# Editing a minibinder against a fatty acid-binding protein-like target

The target was a fatty acid-binding protein-like protein from Galleriinae, a group of moths, and the sequence used may be just one domain of it.

Target sequence: MDQYLGKKYKLKCSENLDEFLKSLGIGFLSRKAAAAVSPVCELTRDEDGTYTYIFSTPIRTLKYVFKLGEEVILERADGAKMKSTFTIEGDDFVQIEVHENGKVSKHVRSFSEDKLVVVSTIEGWDGKAIRTYDRVY

The site took in a helical stretch of the target, including Phe28, Leu29 and Ala33, together with neighbouring strands and the loops bearing Ile59 and Asp78. An 83-residue minibinder met it with its second and third helices and its C-terminal tail.

Starting binder: DNSREKMMEKILRIVIKMARDKVKELKEEGASEEEAGDAMEELIDEVEELAKKNGVTEEEKEYIIEVFIEEFLKLMGKKFVFF

Structure prediction before any mutation:
Amino acid sequence: MDQYLGKKYKLKCSENLDEFLKSLGIGFLSRKAAAAVSPVCELTRDEDGTYTYIFSTPIRTLKYVFKLGEEVILERADGAKMKSTFTIEGDDFVQIEVHENGKVSKHVRSFSEDKLVVVSTIEGWDGKAIRTYDRVY
Amino acid sequence: DNSREKMMEKILRIVIKMARDKVKELKEEGASEEEAGDAMEELIDEVEELAKKNGVTEEEKEYIIEVFIEEFLKLMGKKFVFF
């Protein structure tokens, strides 16, 4: 994982993201809008072991600040609160989210030299959403 | 560069007006949320063409599109979400 810290990855394509967002309770027009933007993602760590996961668009930046294994309350881009716990397993960066509606979702973020692949699942939906990001050099 | 900044301001005013005019039309017609989504997608294509016509960078184009989407969603009373 350390070799990927500070590397930037830009969203290039997604599969089933609409169904994932629908299961999360996001409205139709907001889901259409989400499909039209391509965020840049980055994971960093400071000297005290605090991680920051950064999502950037031209007009917005969202940051998740956390320590591994510690539950933290975070704010989604839409302002909704959620509880998250983050772990790292090799080059996989795993997030468990508990949302205000009680649903639990999971993101497995797999880093490589040239790509970031994010697999997302949520309670009550038997599919997987897959987002593929390309490294920004 | 003041000239490029003024060009961007003009483009942004145009795309904000596009969002406002379209949402007004959709509300007057009693359009469904599906119809509004289709209209937004079509206008994004028009916004993209406007940006290309003015020779903007890829980053500037993405900025212009997001400003349009934000205004459209705001006028429709919806939240902007991204991941």

Every structure and binding outcome described here came from computer prediction rather than measurement. Each mutant was made from the best design so far and compared with it, and the edits were always in the binder.

1. With alanine in place of Lys78, in the tail, the predicted grip on the target was tighter than for the starting design. Alanine still reached the target's Leu29, so that contact did not need a long, charged side chain. The binder's Phe80 also gained a backbone-to-backbone hydrogen bond with the target's Asp78, suggesting that the tail had settled more favorably. The edit was carried forward.

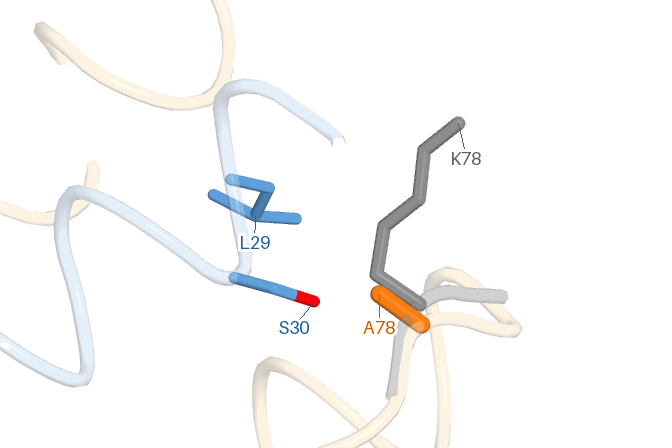
Alanine in place of Lys78 beside the target's Leu29 and Ser30, with the old side chain gray, the new one orange and target residues blue. Only one of the repeated predictions is pictured each time, with dashes for its possible hydrogen bonds; the text goes by what most predictions agree on, which may be fewer bonds.

2. Leucine in place of Glu33, serine in place of Glu62 and tyrosine in place of Val81 gave poorer predicted binding. Position 33, on the second helix, moved from the target's Phe28 to Leu29, and position 62, on the third, lost its salt bridge to the target's Lys10. Tyrosine reached further, adding the target's Leu21, Leu24 and Arg76, but the tail's new backbone hydrogen bond disappeared. Wider contact apparently did not offset the losses.

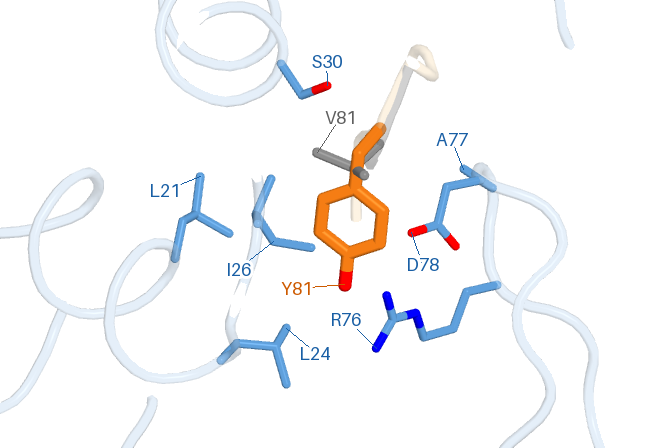
Tyrosine in place of Val81 among the target's Leu21, Leu24, Ile26, Arg76 and Asp78.

3. With aspartate in place of Glu41, methionine in place of Glu62, isoleucine in place of Phe80 and threonine in place of Val81, computed binding came out weaker. Aspartate preserved the salt bridge to the target's Lys32, but methionine could not pair with its Lys10. Ile80 gave up the target's Ala33 and the backbone bond to Asp78, while the more polar Thr81 only grazed its neighbours. A looser tail was one plausible cause.

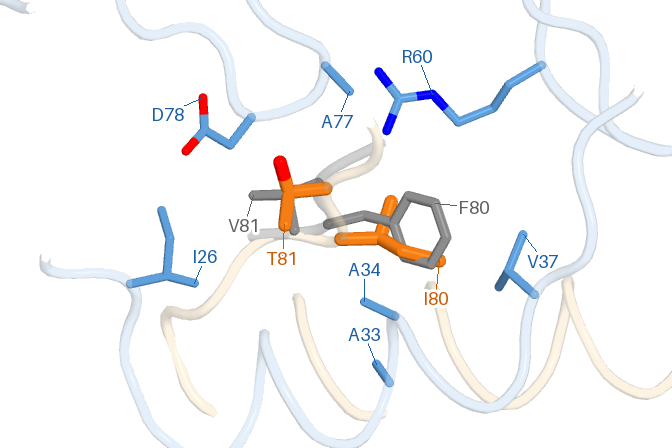
Isoleucine in place of Phe80 and threonine in place of Val81, near the target's Ile26, Val37, Arg60 and Asp78.

4. The mutant with arginine in place of Lys79 had a looser predicted grip. Arginine kept the charge and the backbone hydrogen bond to the target's Ser30, and added a bond to the backbone of its Asp78. However, the binder's Phe80 lost its own bond to that residue, and Val81 left the target's Ile26. The larger side chain seemed to make its new bond at its neighbours' expense.

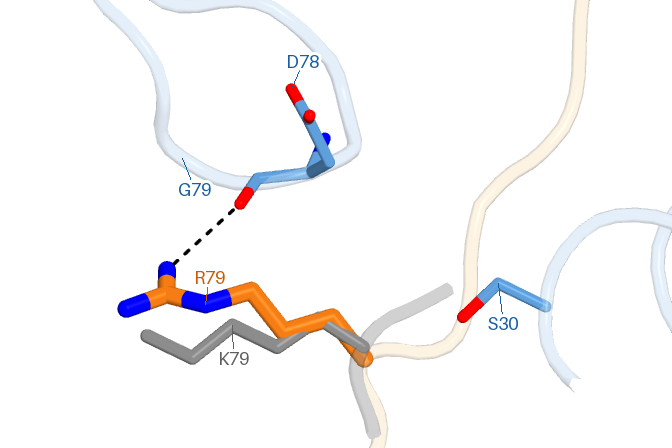
Arginine in place of Lys79 beside the target's Ser30, Asp78 and Gly79.

5. Glutamine in place of Glu34, leucine in place of Gly37, tyrosine in place of Phe82 and threonine in place of Phe83 showed poorer modelled binding. Gln34 hardly met the target's Phe28. Leu37 lay against the target's Phe28, Leu29 and Lys32, but the binder's Met40 lost its hold nearby, perhaps crowded out. Tyr82 dropped the target's Arg60 and Ala77, and Thr83 traded the target's Leu21 and Leu24 for more polar partners.

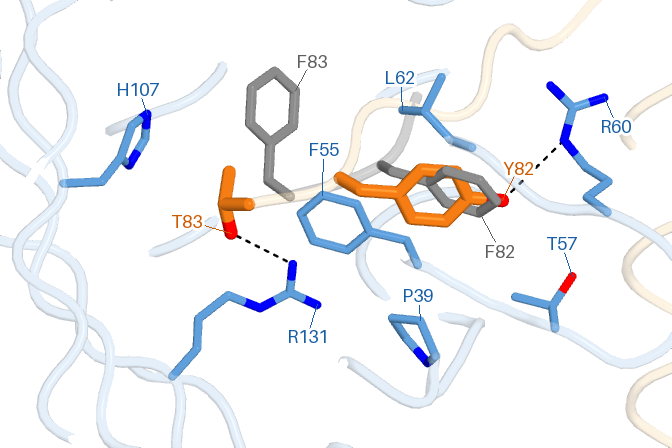
Tyrosine in place of Phe82 and threonine in place of Phe83, with the target's Pro39, Phe55, His107 and Arg131.

6. With lysine in place of Glu33, glutamine in place of Glu66 and aspartate in place of Glu70, predicted binding came out weaker. Lys33 only brushed the target's Phe28. On the third helix, Gln66 kept the hydrogen bond to the target's Thr57 and Asp70 kept the salt bridge to its Arg60. These modest contact changes explained little, though the reversed charge at position 33 was a suspect.

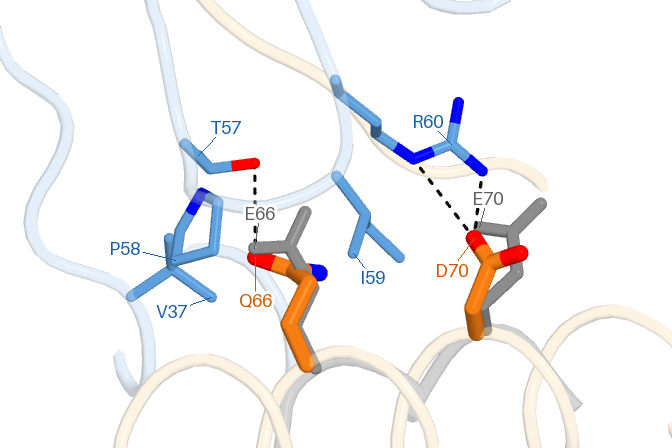
Glutamine in place of Glu66 and aspartate in place of Glu70, facing the target's Thr57, Ile59 and Arg60.

7. With glycine in place of Glu33, tyrosine in place of Glu70 and leucine in place of Phe72, the modelled grip was far looser. Glycine, which tends to destabilize helices, all but lost the target's Phe28. Tyr70 stayed against the target's Ile59 but had no charge to offer Arg60, while Leu72 still met the target's Leu29. The cost could not be assigned to any one edit.

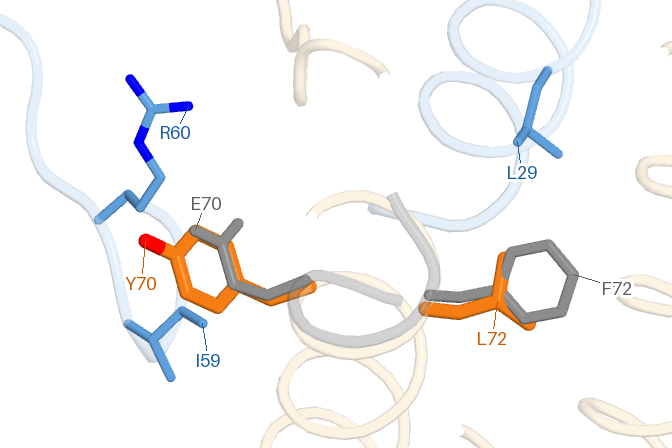
Tyrosine in place of Glu70 and leucine in place of Phe72, with the target's Leu29, Ile59 and Arg60.

8. Tryptophan in place of Glu41, leucine in place of Glu62, tyrosine in place of Val81 and serine in place of Phe82 left predicted binding essentially unchanged. Salt bridges to the target's Lys10, Lys32 and Arg60 vanished, and Ser82 exchanged the ring's broad contacts for a hydrogen bond to Arg60. Perhaps in compensation, Trp41 spread over the target's Lys32, Ala35 and Ala36, and Tyr81 reached its Leu21 and Leu24. The edits were not kept.

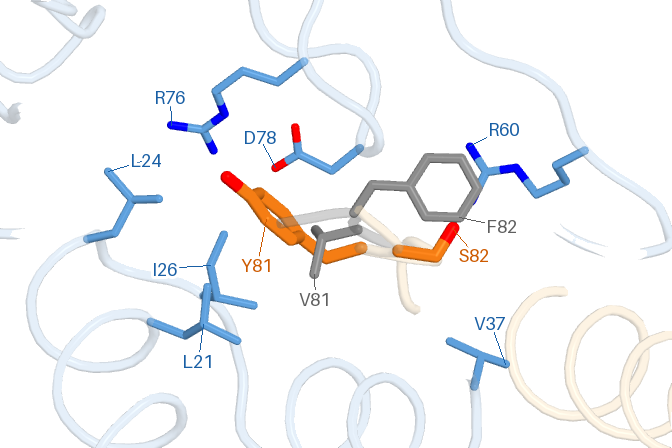
Tyrosine in place of Val81 and serine in place of Phe82, near the target's Leu21, Leu24, Ile26 and Arg60.

9. With phenylalanine in place of Met40, on the second helix, computed binding came out about equal to that of the best design so far. The ring covered the target's Leu29, Lys32 and Ala33, just as methionine had, although the binder's Glu34 and Ile69 slipped off their partners. Either hydrophobic side chain appeared to serve, and methionine stayed.

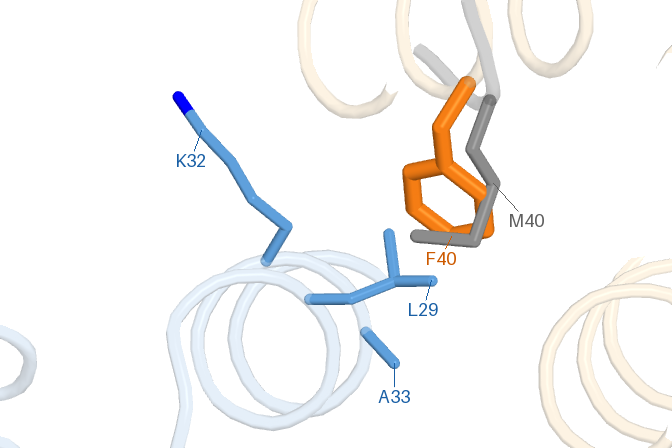
Phenylalanine in place of Met40 against the target's Leu29, Lys32 and Ala33.

10. The mutant with glutamine in place of Glu33, isoleucine in place of Phe72 and arginine in place of Met76 had a looser predicted grip. Gln33 made only glancing contact with the target's Phe28. The other new side chains, late in the third helix, still touched the target's Leu29, but a smaller residue and a charged one may have covered that greasy surface less well.

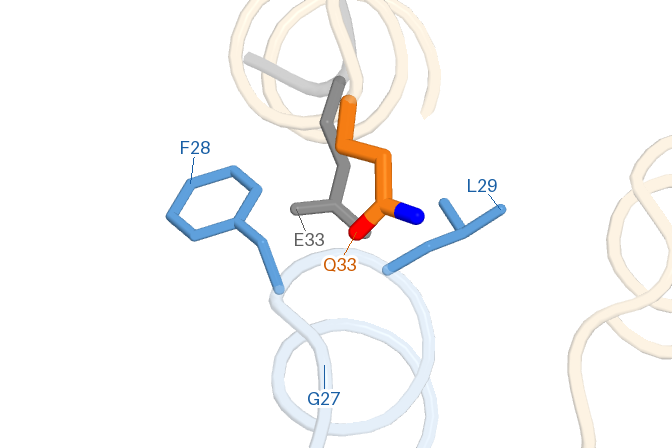
Glutamine in place of Glu33 beside the target's Gly27, Phe28 and Leu29.

11. Valine in place of Glu41, leucine in place of Val81, isoleucine in place of Phe82 and glutamine in place of Phe83 showed much the same predicted binding. Val41 lost the salt bridge to the target's Lys32. Leu81 stayed on the target's Ile26, Ile82 on its Pro39 and Phe55, and Gln83 on its Leu21. New contacts between the third helix and the target's Ile59 may have balanced the losses. The best design so far stood.

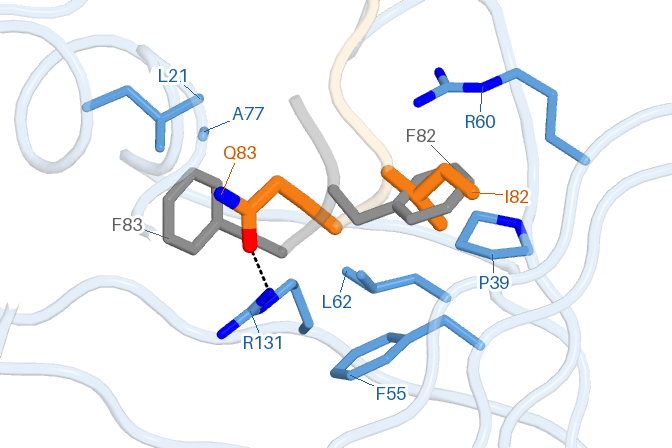
Isoleucine in place of Phe82 and glutamine in place of Phe83, with the target's Leu21, Pro39, Phe55 and Arg131.

12. With phenylalanine in place of Glu33, modelled binding came out far weaker. The ring lay on the target's Leu29 instead of Phe28, and the binder's Met40 came away from the target's Leu29, Lys32 and Ala33. Because this edit stood alone, it was especially informative: a bulky ring here seemed to displace the second helix, however inviting the hydrophobic surface looked.

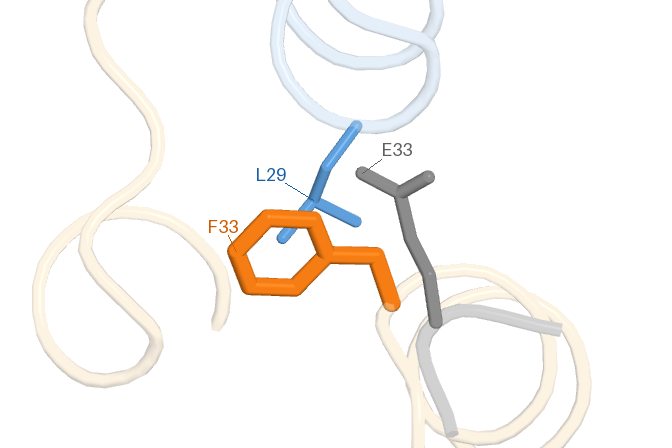
Phenylalanine in place of Glu33 near the target's Leu29, with the old binder laid onto the new pose.

13. With valine in place of Glu33, valine in place of Ala36, tryptophan in place of Ile69 and histidine in place of Phe82, the predicted grip was far looser. Val33 kept the target's Phe28, and Val36 found no lasting partner. Trp69 extended from the target's Ala33 onto Lys32 and Ala36, possibly displacing the binder's Met40, which lost contacts there. His82 retained only the target's Thr57, though serine had shown that this position could shed contacts without an overall penalty.

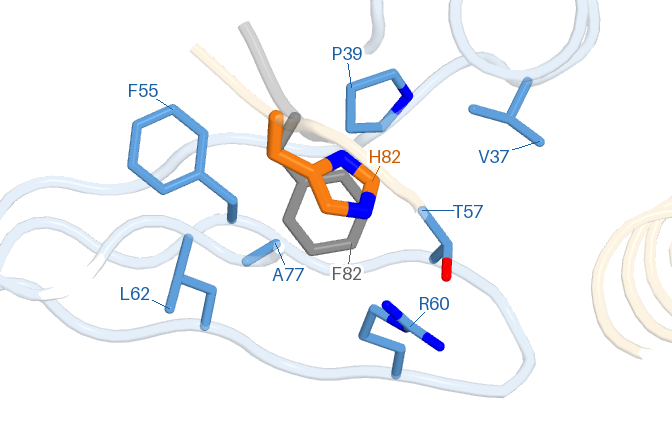
Histidine in place of Phe82 near the target's Pro39, Phe55, Thr57 and Arg60.

14. Leucine in place of Glu70, alanine in place of Leu73 and isoleucine in place of Phe80 gave much poorer computed binding. Leu70 touched the target's Arg60 but could form no salt bridge. Ala73 was too short to reach the target's Leu29 and Ala33, and Ile80 kept only its backbone bond to the target's Asp78. Together, the edits probably hollowed out the hydrophobic middle of the interface.

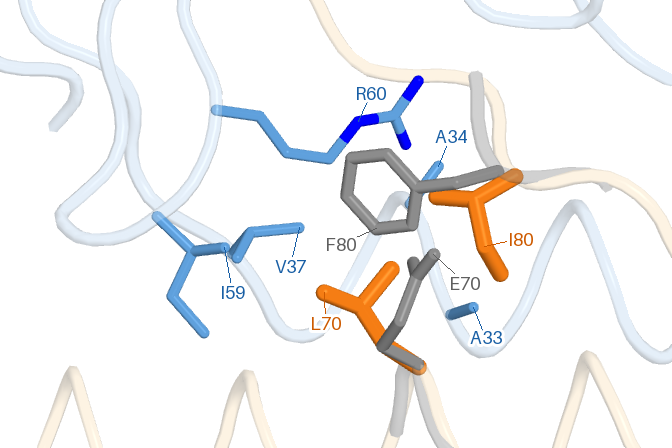
Leucine in place of Glu70 and isoleucine in place of Phe80, with the target's Ala33, Val37, Ile59 and Arg60.

15. With phenylalanine in place of Glu62, methionine in place of Ile69, histidine in place of Lys79 and tryptophan in place of Phe83, predicted binding came out weaker. His79 preserved the old contacts, Met69 added the target's Ala36, and Trp83 added its Ile26 and Arg76. Against this, Phe62 forfeited the salt bridge to the target's Lys10, and the second helix lost contacts with its Phe28 and Leu29, which may have mattered more.

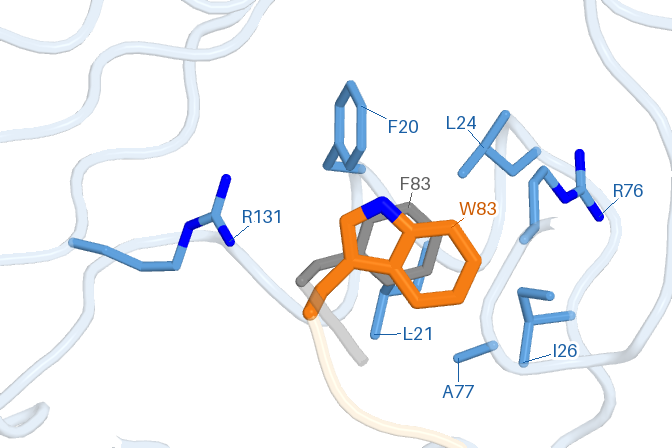
Tryptophan in place of Phe83 among the target's Leu21, Leu24, Ile26, Arg76 and Arg131.

16. The mutant with aspartate in place of Glu33, threonine in place of Glu66, leucine in place of Phe80 and isoleucine in place of Phe82 had a tighter predicted grip. Asp33 only skimmed the target's Phe28, and Thr66 traded the target's Thr57 for Pro58. Leu80 and Ile82 touched less than the rings had, while the binder's Val81 gained the target's Leu21 and Phe83 its His107. Smaller side chains may have let the tail seat better. All these edits were carried forward.

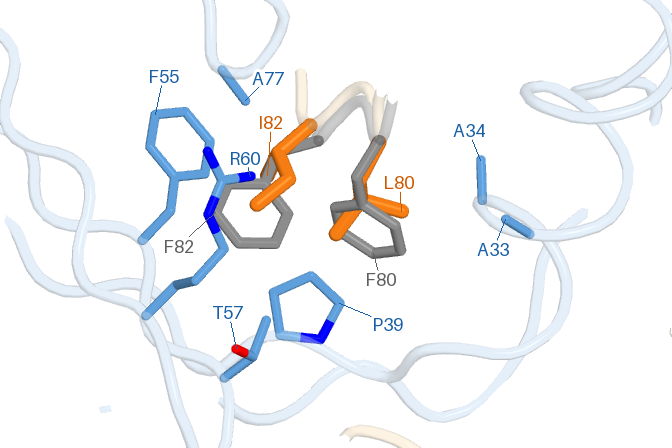
Leucine in place of Phe80 and isoleucine in place of Phe82, with the target's Ala33, Pro39, Phe55 and Ala77.

17. Lysine in place of Asp38, valine in place of Ile65 and leucine in place of Val81 showed better predicted binding. Lys38 reached the target's Phe28, which aspartate had not, while position 65 stayed clear of the target. Leu81 left the target's Leu21 but added Arg76 and Ala77. The binder's Asp33 now hydrogen-bonded to the backbone of the target's Phe28 and Leu29, plausibly outweighing lost polar contacts with Lys32 and Ser30. This mutant became the best design so far.

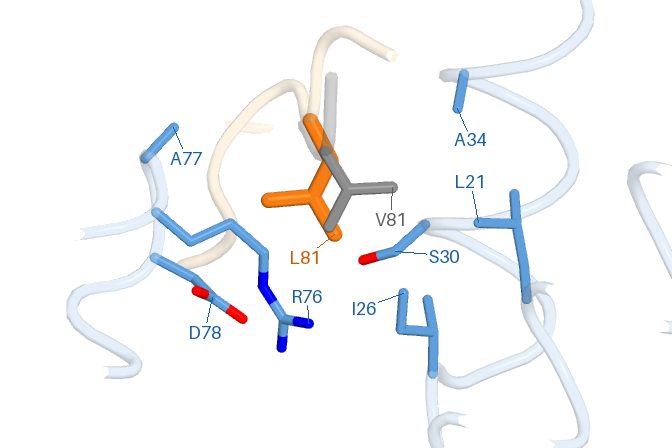
Leucine in place of Val81 beside the target's Ile26, Arg76, Ala77 and Asp78.

18. With tyrosine in place of Asp33, modelled binding came out far weaker. Tyrosine touched the target's Leu29 but made neither backbone hydrogen bond, and the binder's Lys38 left the target's Phe28. A short carboxylate is well suited to the exposed backbone amides at the start of a helix, whereas a large ring, as with phenylalanine earlier, apparently fitted badly.

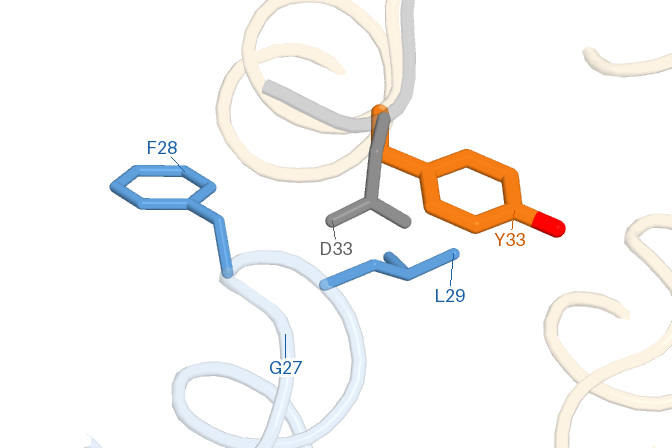
Tyrosine in place of Asp33 beside the target's Gly27, Phe28 and Leu29.

19. With leucine in place of Glu34, glutamine in place of Glu41 and lysine in place of Ile69, the computed grip was far looser. Leu34 kept the target's Phe28, but Gln41 left its Lys32 and Lys69 moved from its Ala33 to Ala36. The binder shifted position, and its Asp33 lost the backbone hydrogen bonds. Putting a charge on the hydrophobic face at position 69 was a plausible, though unisolated, cause.

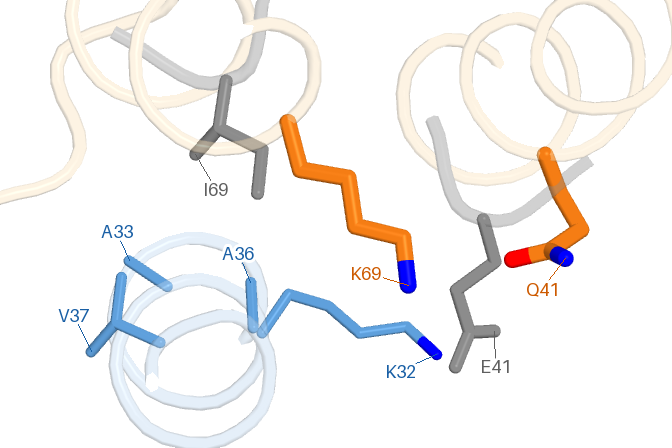
Glutamine in place of Glu41 and lysine in place of Ile69, near the target's Lys32, Ala33, Ala36 and Val37.

The best design overall was mutant 17, which combined Asp33, Lys38, Val65, Thr66, Ala78, Leu80, Leu81 and Ile82. Its predicted binding was far better than that of the starting design, and its interface was modelled with confidence.

Final binder: DNSREKMMEKILRIVIKMARDKVKELKEEGASDEEAGKAMEELIDEVEELAKKNGVTEEEKEYIVTVFIEEFLKLMGAKLLIF

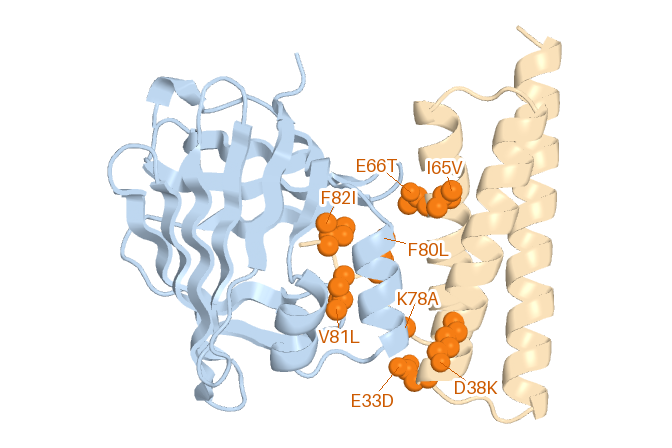
The whole final complex, with the target pale blue, the binder pale orange and side chains that differ from the start as orange spheres.

For this target, the predictions favored hydrophobic cover over its Leu29 and Ala33, supplied by the binder's Met40, Ile69, Phe72, Leu73 and Met76. Phenylalanine was tolerated at position 40, but every mutant that altered one of the others fared worse, always in company with further edits. At binder position 33, they favored aspartate, which could hydrogen-bond to the backbone of the target's Phe28 and Leu29, with Glu34 and Lys38 resting on Phe28 alongside.

On the third helix, the favored design set Tyr63 and Thr66 against the target's Pro58 and Ile59. Glu62 and Glu70 paired with the target's Lys10 and Arg60, although those salt bridges could be lost without a net cost. In the tail, the predictions favored alanine at 78, lysine at 79 and medium-sized aliphatic side chains at 80 to 82, with Phe83 reaching the target's Leu21 and Ile26.

The clearest things to avoid, each tested alone, were an aromatic ring at binder position 33 and arginine at 79. Less certainly, the predictions argued against bulk or charge at 69, a hydrophobic residue at 70, shrinking Leu73, and any added contact that pulled the second helix off the target.